Engineer: The target is a muconolactone isomerase domain-containing protein from Acidobacteriota, possibly just one domain of it: MQFLVLTERKTDHFPAEEWTRERIAAEGQRVRELYGAGVVRSIWRRKDKPGAALLIEASSEAAAREAIESLPLAKLGMISFPVVTELEPYPALGPS

The starting design is an 80-residue minibinder: SARAELIRKLRELFERVIFAMGLDIVEEITEEDLEEFVRDMFRRFPGLTLADVAKPSPELIEAMKRHAERLDEEIARRRQ

A model of the two together, with the target as the first chain:
């Protein structure tokens, strides 16, 4: 199953000094691990606000949320996930 | 020196702001880019002190965000 996840950085609650090189490096490392495992299929930087868009391959919504919650910034409460939704192929692009 | 420490702290805060914004540009920022950032900050805040950087005002943070946005656009142009 595939899931769209939108994240937001909680910059209103965490001042600039909390966004350390060590925390950003740990986040990147975990993203690379999830990508190598086939859980994160794609990840994009959002241009509308600080955050990311992810395409997640998981067996359920609960599994998708578990993967996202394993991110170091998520464990620290520094990101939120306002959107977690399962996707399916759009009918117009299916067999005709 | 006090000036060198101020500049070092200012650059460190700028990096934290870039990280908070989620911009992936730190590895592409040159020394010239950082020197221009420092000049921009002293131009906008001529009496800037270590205390101001340690507890930055919303105005200072916003100025850093504006500079980071311009630098992000500049770096994107360098990639083309």

What does the site look like?

Analyst: The target presents Ala16, Glu17, Arg21 and Ile24 on helices, Arg45 on a strand, and Arg9, Thr11, Phe14, Trp19, Thr20, Lys47 and Pro50 on loops. The binder meets it mainly through its first helix, with salt bridges from there, the following loop and the fourth helix. All structures and binding effects here are computed, not measured.

Engineer: Any binding penalty from L13M/A20E/G22D?

Analyst: Yes, a large predicted penalty, with no reliable pose. In the starting design, binder Ala20 rests on target Trp19, Leu13 grazes target Ala16, and loop residue Gly22 brushes target Arg9 and Arg45. A carboxylate may suit that aromatic surface poorly, or the loop may need glycine's flexibility, but the three effects can't be separated. The start remains the working design.

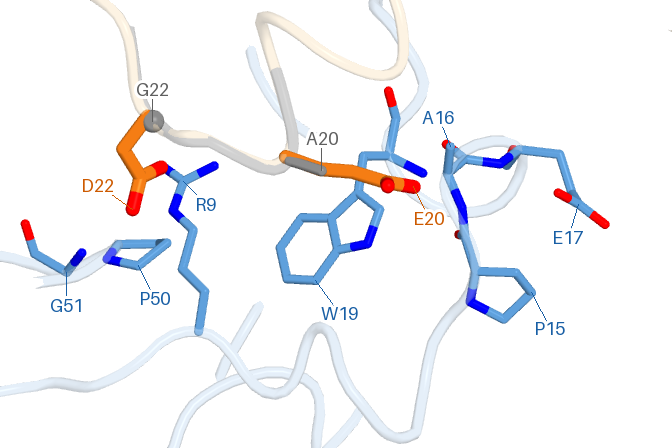
G22D and A20E laid onto the starting pose near target Arg9 and Trp19, with old side chains gray, new ones orange and target residues blue. Here and below, any dashes link polar atoms that lie close in one sampled model; some don't hold up in repeat predictions, and the text doesn't count them.

Engineer: Does R16H hurt or help binding?

Analyst: It helps, in the prediction. Arg16, on the binder's first helix, lies against target Ala16 and Thr20 and hydrogen-bonds to the backbone of target Glu17. Histidine gives up that bond and packs against target Ala16 and Glu17. A compact ring may fit here better than a long, flexible cation. R16H enters the working design.

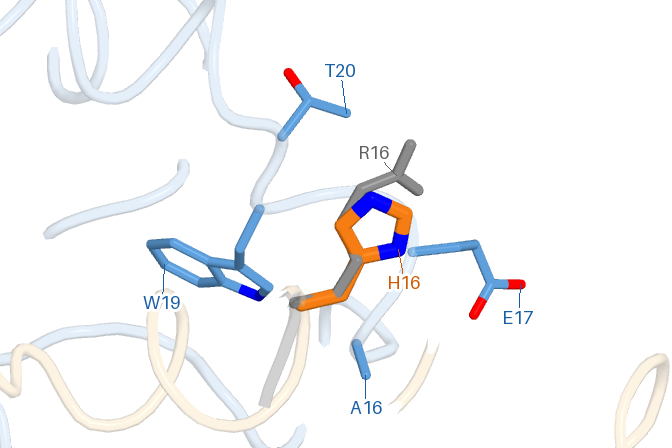
R16H beside target Ala16, Glu17, Trp19 and Thr20.

Engineer: Should I prioritize H16W/G22E when choosing binders to make?

Analyst: No, predicted binding falls sharply, and the model can't place the binder with confidence. Tryptophan may be too bulky where histidine meets target Ala16 and Glu17. This is also the second large drop involving an acid in place of binder Gly22, though neither design isolates that mutation. Both mutations are dropped.

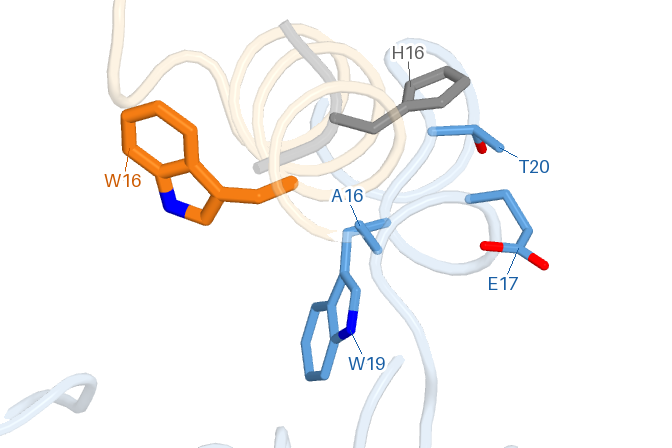
H16W laid onto the earlier pose, with target Ala16, Glu17, Trp19 and Thr20.

Engineer: Is L23R/E27R likely to be harmful?

Analyst: Yes, the prediction is worse. Both sit in the binder's loop. Leu23 only skims target Arg45, whereas arginine puts a like charge beside it. Reversing the charge at 27 removes a salt bridge to target Arg21. Binder Asp72 also loses its bridge to Arg45, although His16 gains contact with target Thr20. The lost charge pairs plausibly explain the decline, and the working design stands.

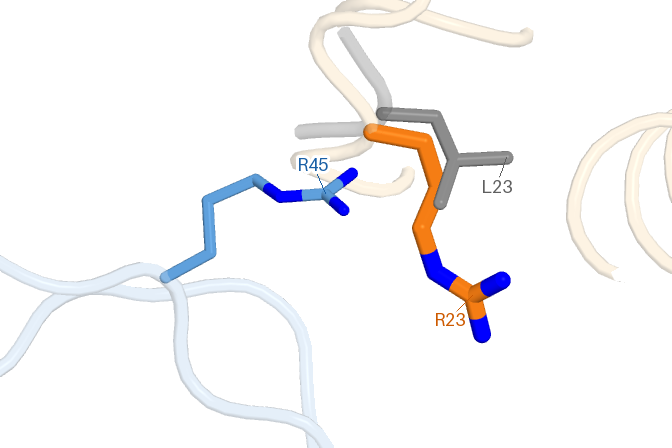
L23R next to target Arg45.

Engineer: What's your verdict on A20M?

Analyst: Favourable; predicted binding goes up. Alanine at this first-helix position reaches only target Trp19. Methionine keeps that contact and adds target Thr11 and Ala16, so its flexible, nonpolar chain probably fills space that a methyl group leaves empty. A20M is carried forward.

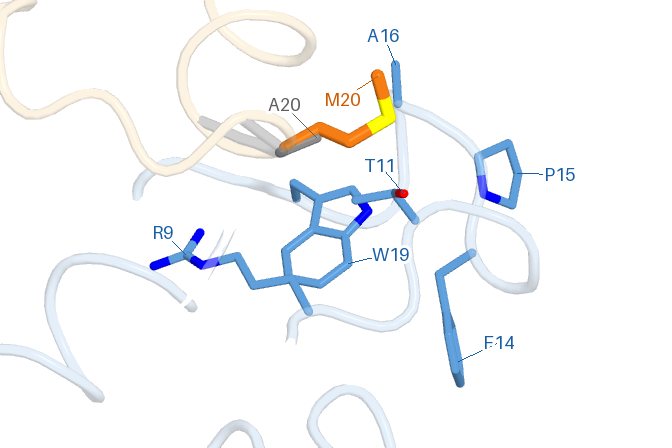
A20M among target residues including Thr11, Ala16 and Trp19.

Engineer: Does E15S/M21R carry a penalty?

Analyst: Yes, a predicted one. Both are in the binder's first helix. Serine loses the salt bridge that Glu15 makes with target Arg21. Arginine at binder position 21 packs against target Pro50, which methionine hardly reaches. I suspect the lost bridge outweighs that new contact, though the added positive charge could also contribute. Neither mutation stays.

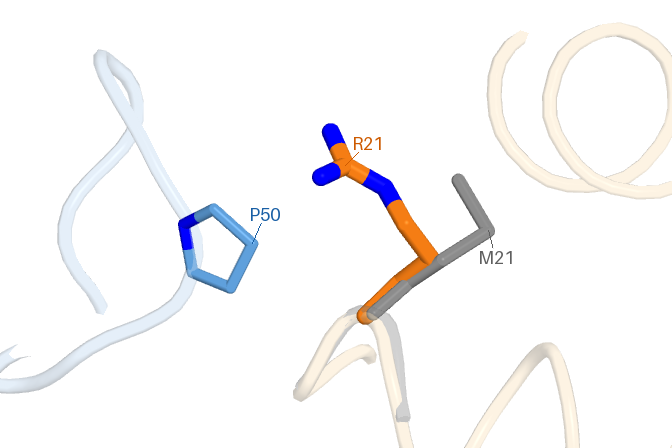
M21R beside target Pro50.

Engineer: Would F19Y/V26L hurt or help?

Analyst: It hurts badly in the prediction, leaving no dependable pose. Binder Phe19 is central: its side chain contacts target Trp19, Thr20, Arg21 and Ile24, and its backbone hydrogen-bonds to target Arg9. Tyrosine's hydroxyl may lack room or a partner there. Enlarging loop residue Val26, which just grazes Arg21, could also be responsible. The working design is unchanged.

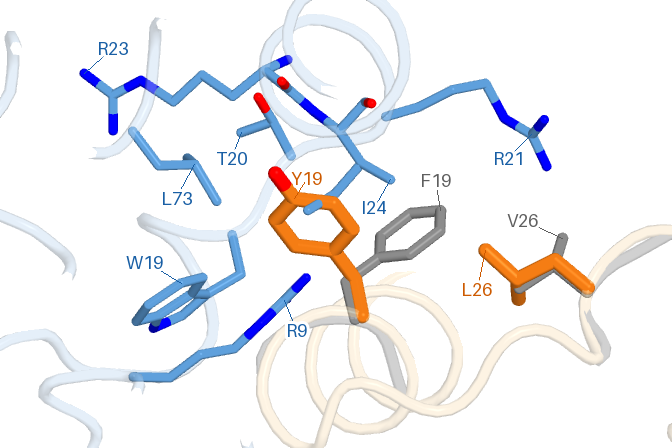
F19Y and V26L laid onto the earlier pose, near target Arg9, Trp19, Thr20, Arg21 and Ile24.

Engineer: Is L13F/F19L worth prioritizing?

Analyst: Yes, predicted binding rises. Binder Leu19 keeps all of phenylalanine's partners and the backbone bond to target Arg9, so an aromatic ring appears unnecessary there. Phe13 packs against target Ala16 and Glu17, where leucine only brushes Ala16. Binder His16 also gains a hydrogen bond to the backbone of target Trp19. This design can't divide the credit, and both mutations join the working design.

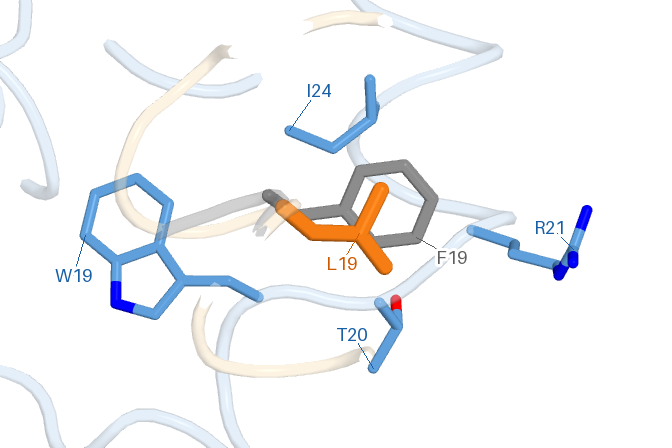
F19L against target Trp19, Thr20, Arg21 and Ile24.

Engineer: Is L23K likely to do harm?

Analyst: No, it's predicted to be neutral. Replacing the binder's lightly touching leucine with lysine brings positive charge near target Arg45 and Lys47, yet costs nothing apparent. That suggests the earlier L23R/E27R decline owes more to position 27, although arginine and lysine needn't behave alike. Leu23 stays.

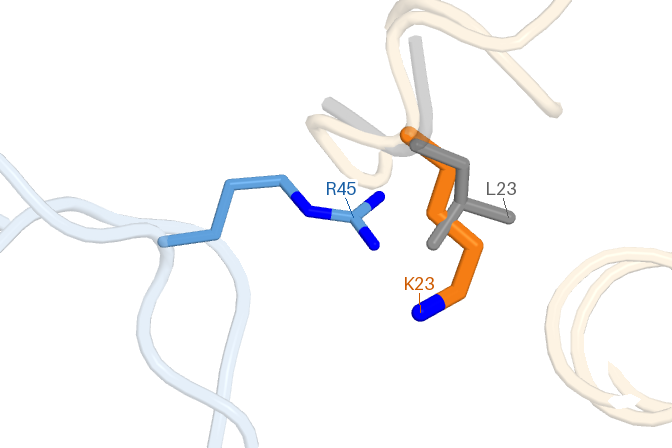
L23K near target Arg45.

Engineer: How would you judge F13L/E27D/R70K?

Analyst: Favourable; modelled binding improves. Binder position 13 returns to leucine, giving up its packing for a light touch on target Ala16. Asp27 retains the salt bridge to target Arg21, and neighbouring binder Val26 now packs against that arginine. Position 70, on the fourth helix, makes no lasting contact with either side chain. The shorter acid may draw the loop closer, but no mutation is isolated. Evidently Phe13 is dispensable in this combination. All three are carried forward.

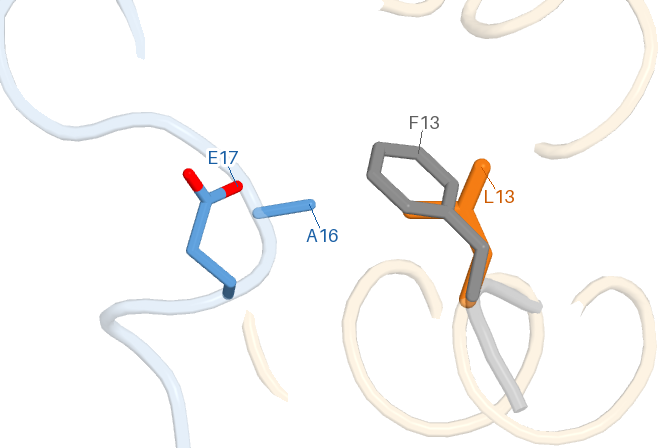
F13L beside target Ala16 and Glu17.

Engineer: Any penalty from D24K/D72L?

Analyst: Yes, a heavy one is predicted, and the pose becomes uncertain. Binder Asp72 pairs with both target Arg45 and Lys47, which leucine cannot do. Loop residue Asp24 has no steady target contact, but lysine there adds positive charge to a binder facing a basic site. Losing the bridges is the likelier cause, though unproven. Both aspartates stay.

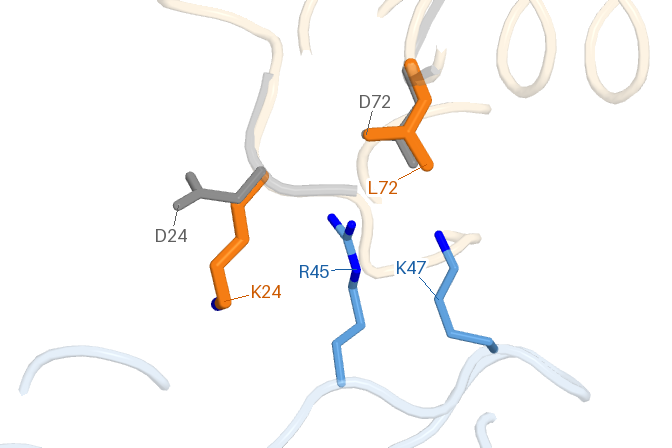
D72L and D24K laid onto the earlier pose, with target Arg45 and Lys47.

Engineer: Does E73R help or hurt?

Analyst: Neither, by the prediction. Although it directly follows Asp72 in the binder's fourth helix, position 73 makes no stable target contact as glutamate or arginine, which probably explains why the reversal is tolerated. It isn't adopted.

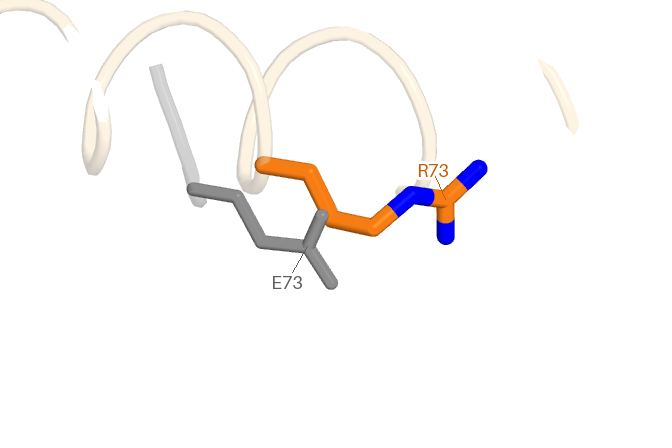
E73R, with no target residue close enough to draw.

Engineer: Should D72E be a priority?

Analyst: There's no particular reason; predicted binding is about the same. Glutamate keeps the binder's salt bridge to target Arg45 but loses the one to Lys47. An acid that reaches Arg45 may therefore be enough. The working design keeps Asp72.

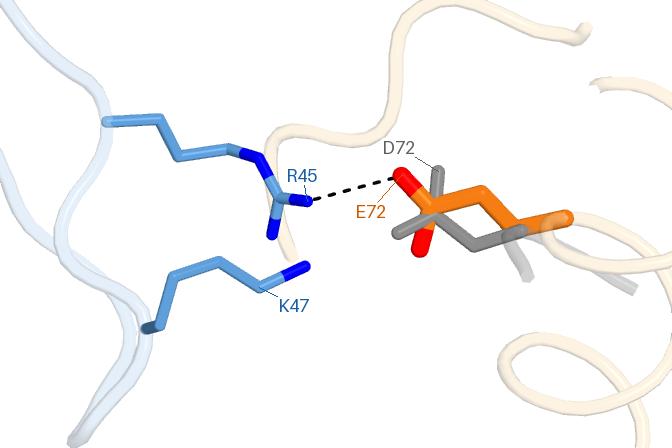
D72E facing target Arg45 and Lys47.

Engineer: Would you expect E15Q/V17M to be harmful?

Analyst: Yes, it's predicted to be far worse. Binder Glu15 both packs against target Arg21 and forms a salt bridge with it, while the similarly sized but neutral glutamine scarcely touches it. Next along the helix face, Met17 presses on target Ala16, which valine only skims. Both designs that remove the charge at 15 decline, pointing to that bridge, though each carries a second mutation and methionine could be crowding the interface. Neither mutation is kept.

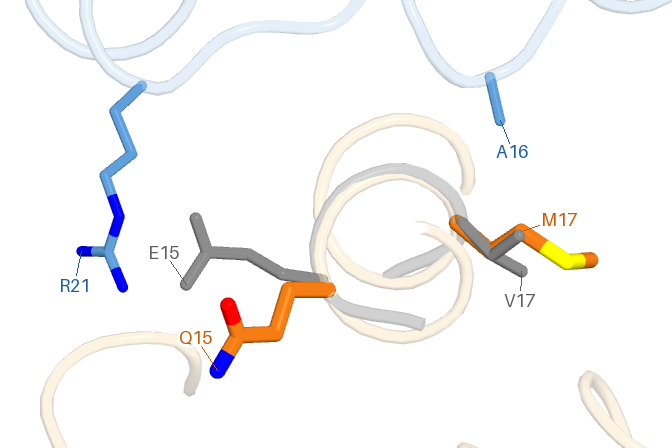
E15Q and V17M with target Arg21 and Ala16.

Engineer: And your verdict on L50A?

Analyst: Neutral; computed binding is flat. Position 50, in the binder's third helix, has no steady contact with the target before or after, so trimming it has little to act on at the interface. Leu50 remains.

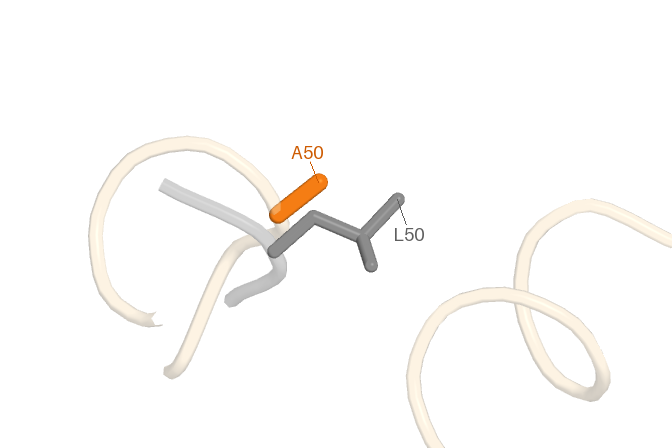
L50A, with no target residue near enough to show.

Engineer: Is there a binding penalty from E69A/E73R?

Analyst: None predicted, and no bonus either. Neither fourth-helix position engages the target, with old or new side chains. Two acids go without apparent cost, suggesting that where a charge sits matters more than the binder's net charge. The working design is unchanged.

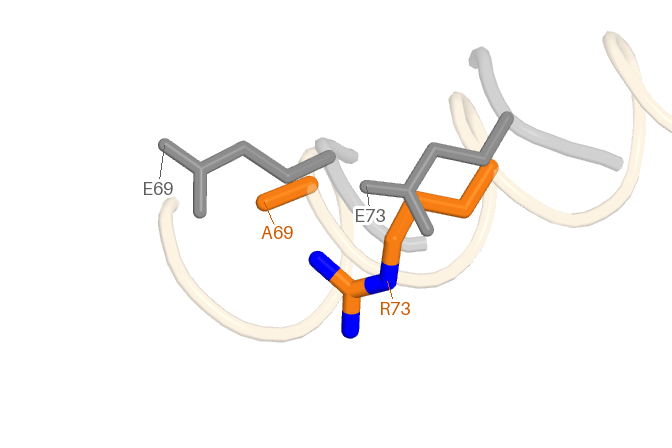
E69A and E73R, with no target residue within drawing range.

Engineer: Which design comes out best overall?

Analyst: The one carrying R16H/F19L/A20M/E27D/R70K, with position 13 back at its original leucine. It has a confidently modelled interface and is predicted to bind far better than the start: SARAELIRKLRELFEHVILMMGLDIVDEITEEDLEEFVRDMFRRFPGLTLADVAKPSPELIEAMKRHAEKLDEEIARRRQ

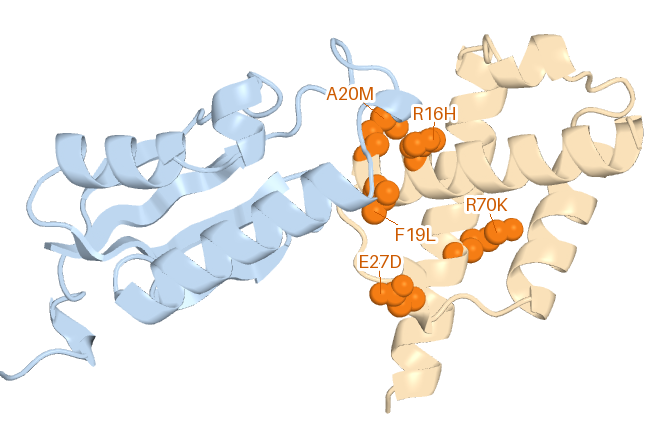
The final complex, with the target pale blue, the binder pale orange and side chains that differ from the start as orange spheres.

Engineer: So what does this target want from a binder?

Analyst: The predictions favour a nonpolar centre flanked by well-placed acids. On the binder's first helix, leucine suits position 19, against target Trp19, Thr20, Arg21 and Ile24, with its backbone bonded to Arg9. Methionine at 20 covers target Thr11, Ala16 and Trp19. Histidine at 16 packs against target Ala16 and Glu17 and bonds to the Trp19 backbone. Binder Glu15 and Asp27 pair with target Arg21, with binder Val26 packed alongside, while position 72 takes either acid to meet target Arg45.

The predictions argue against neutralizing or reversing the charges at binder positions 15, 27 and 72. They also caution against tryptophan at 16, tyrosine at 19, and acids at 20 or in place of Gly22. All these warnings come from combined mutations, so they are less certain than the individual gains from His16 and Met20.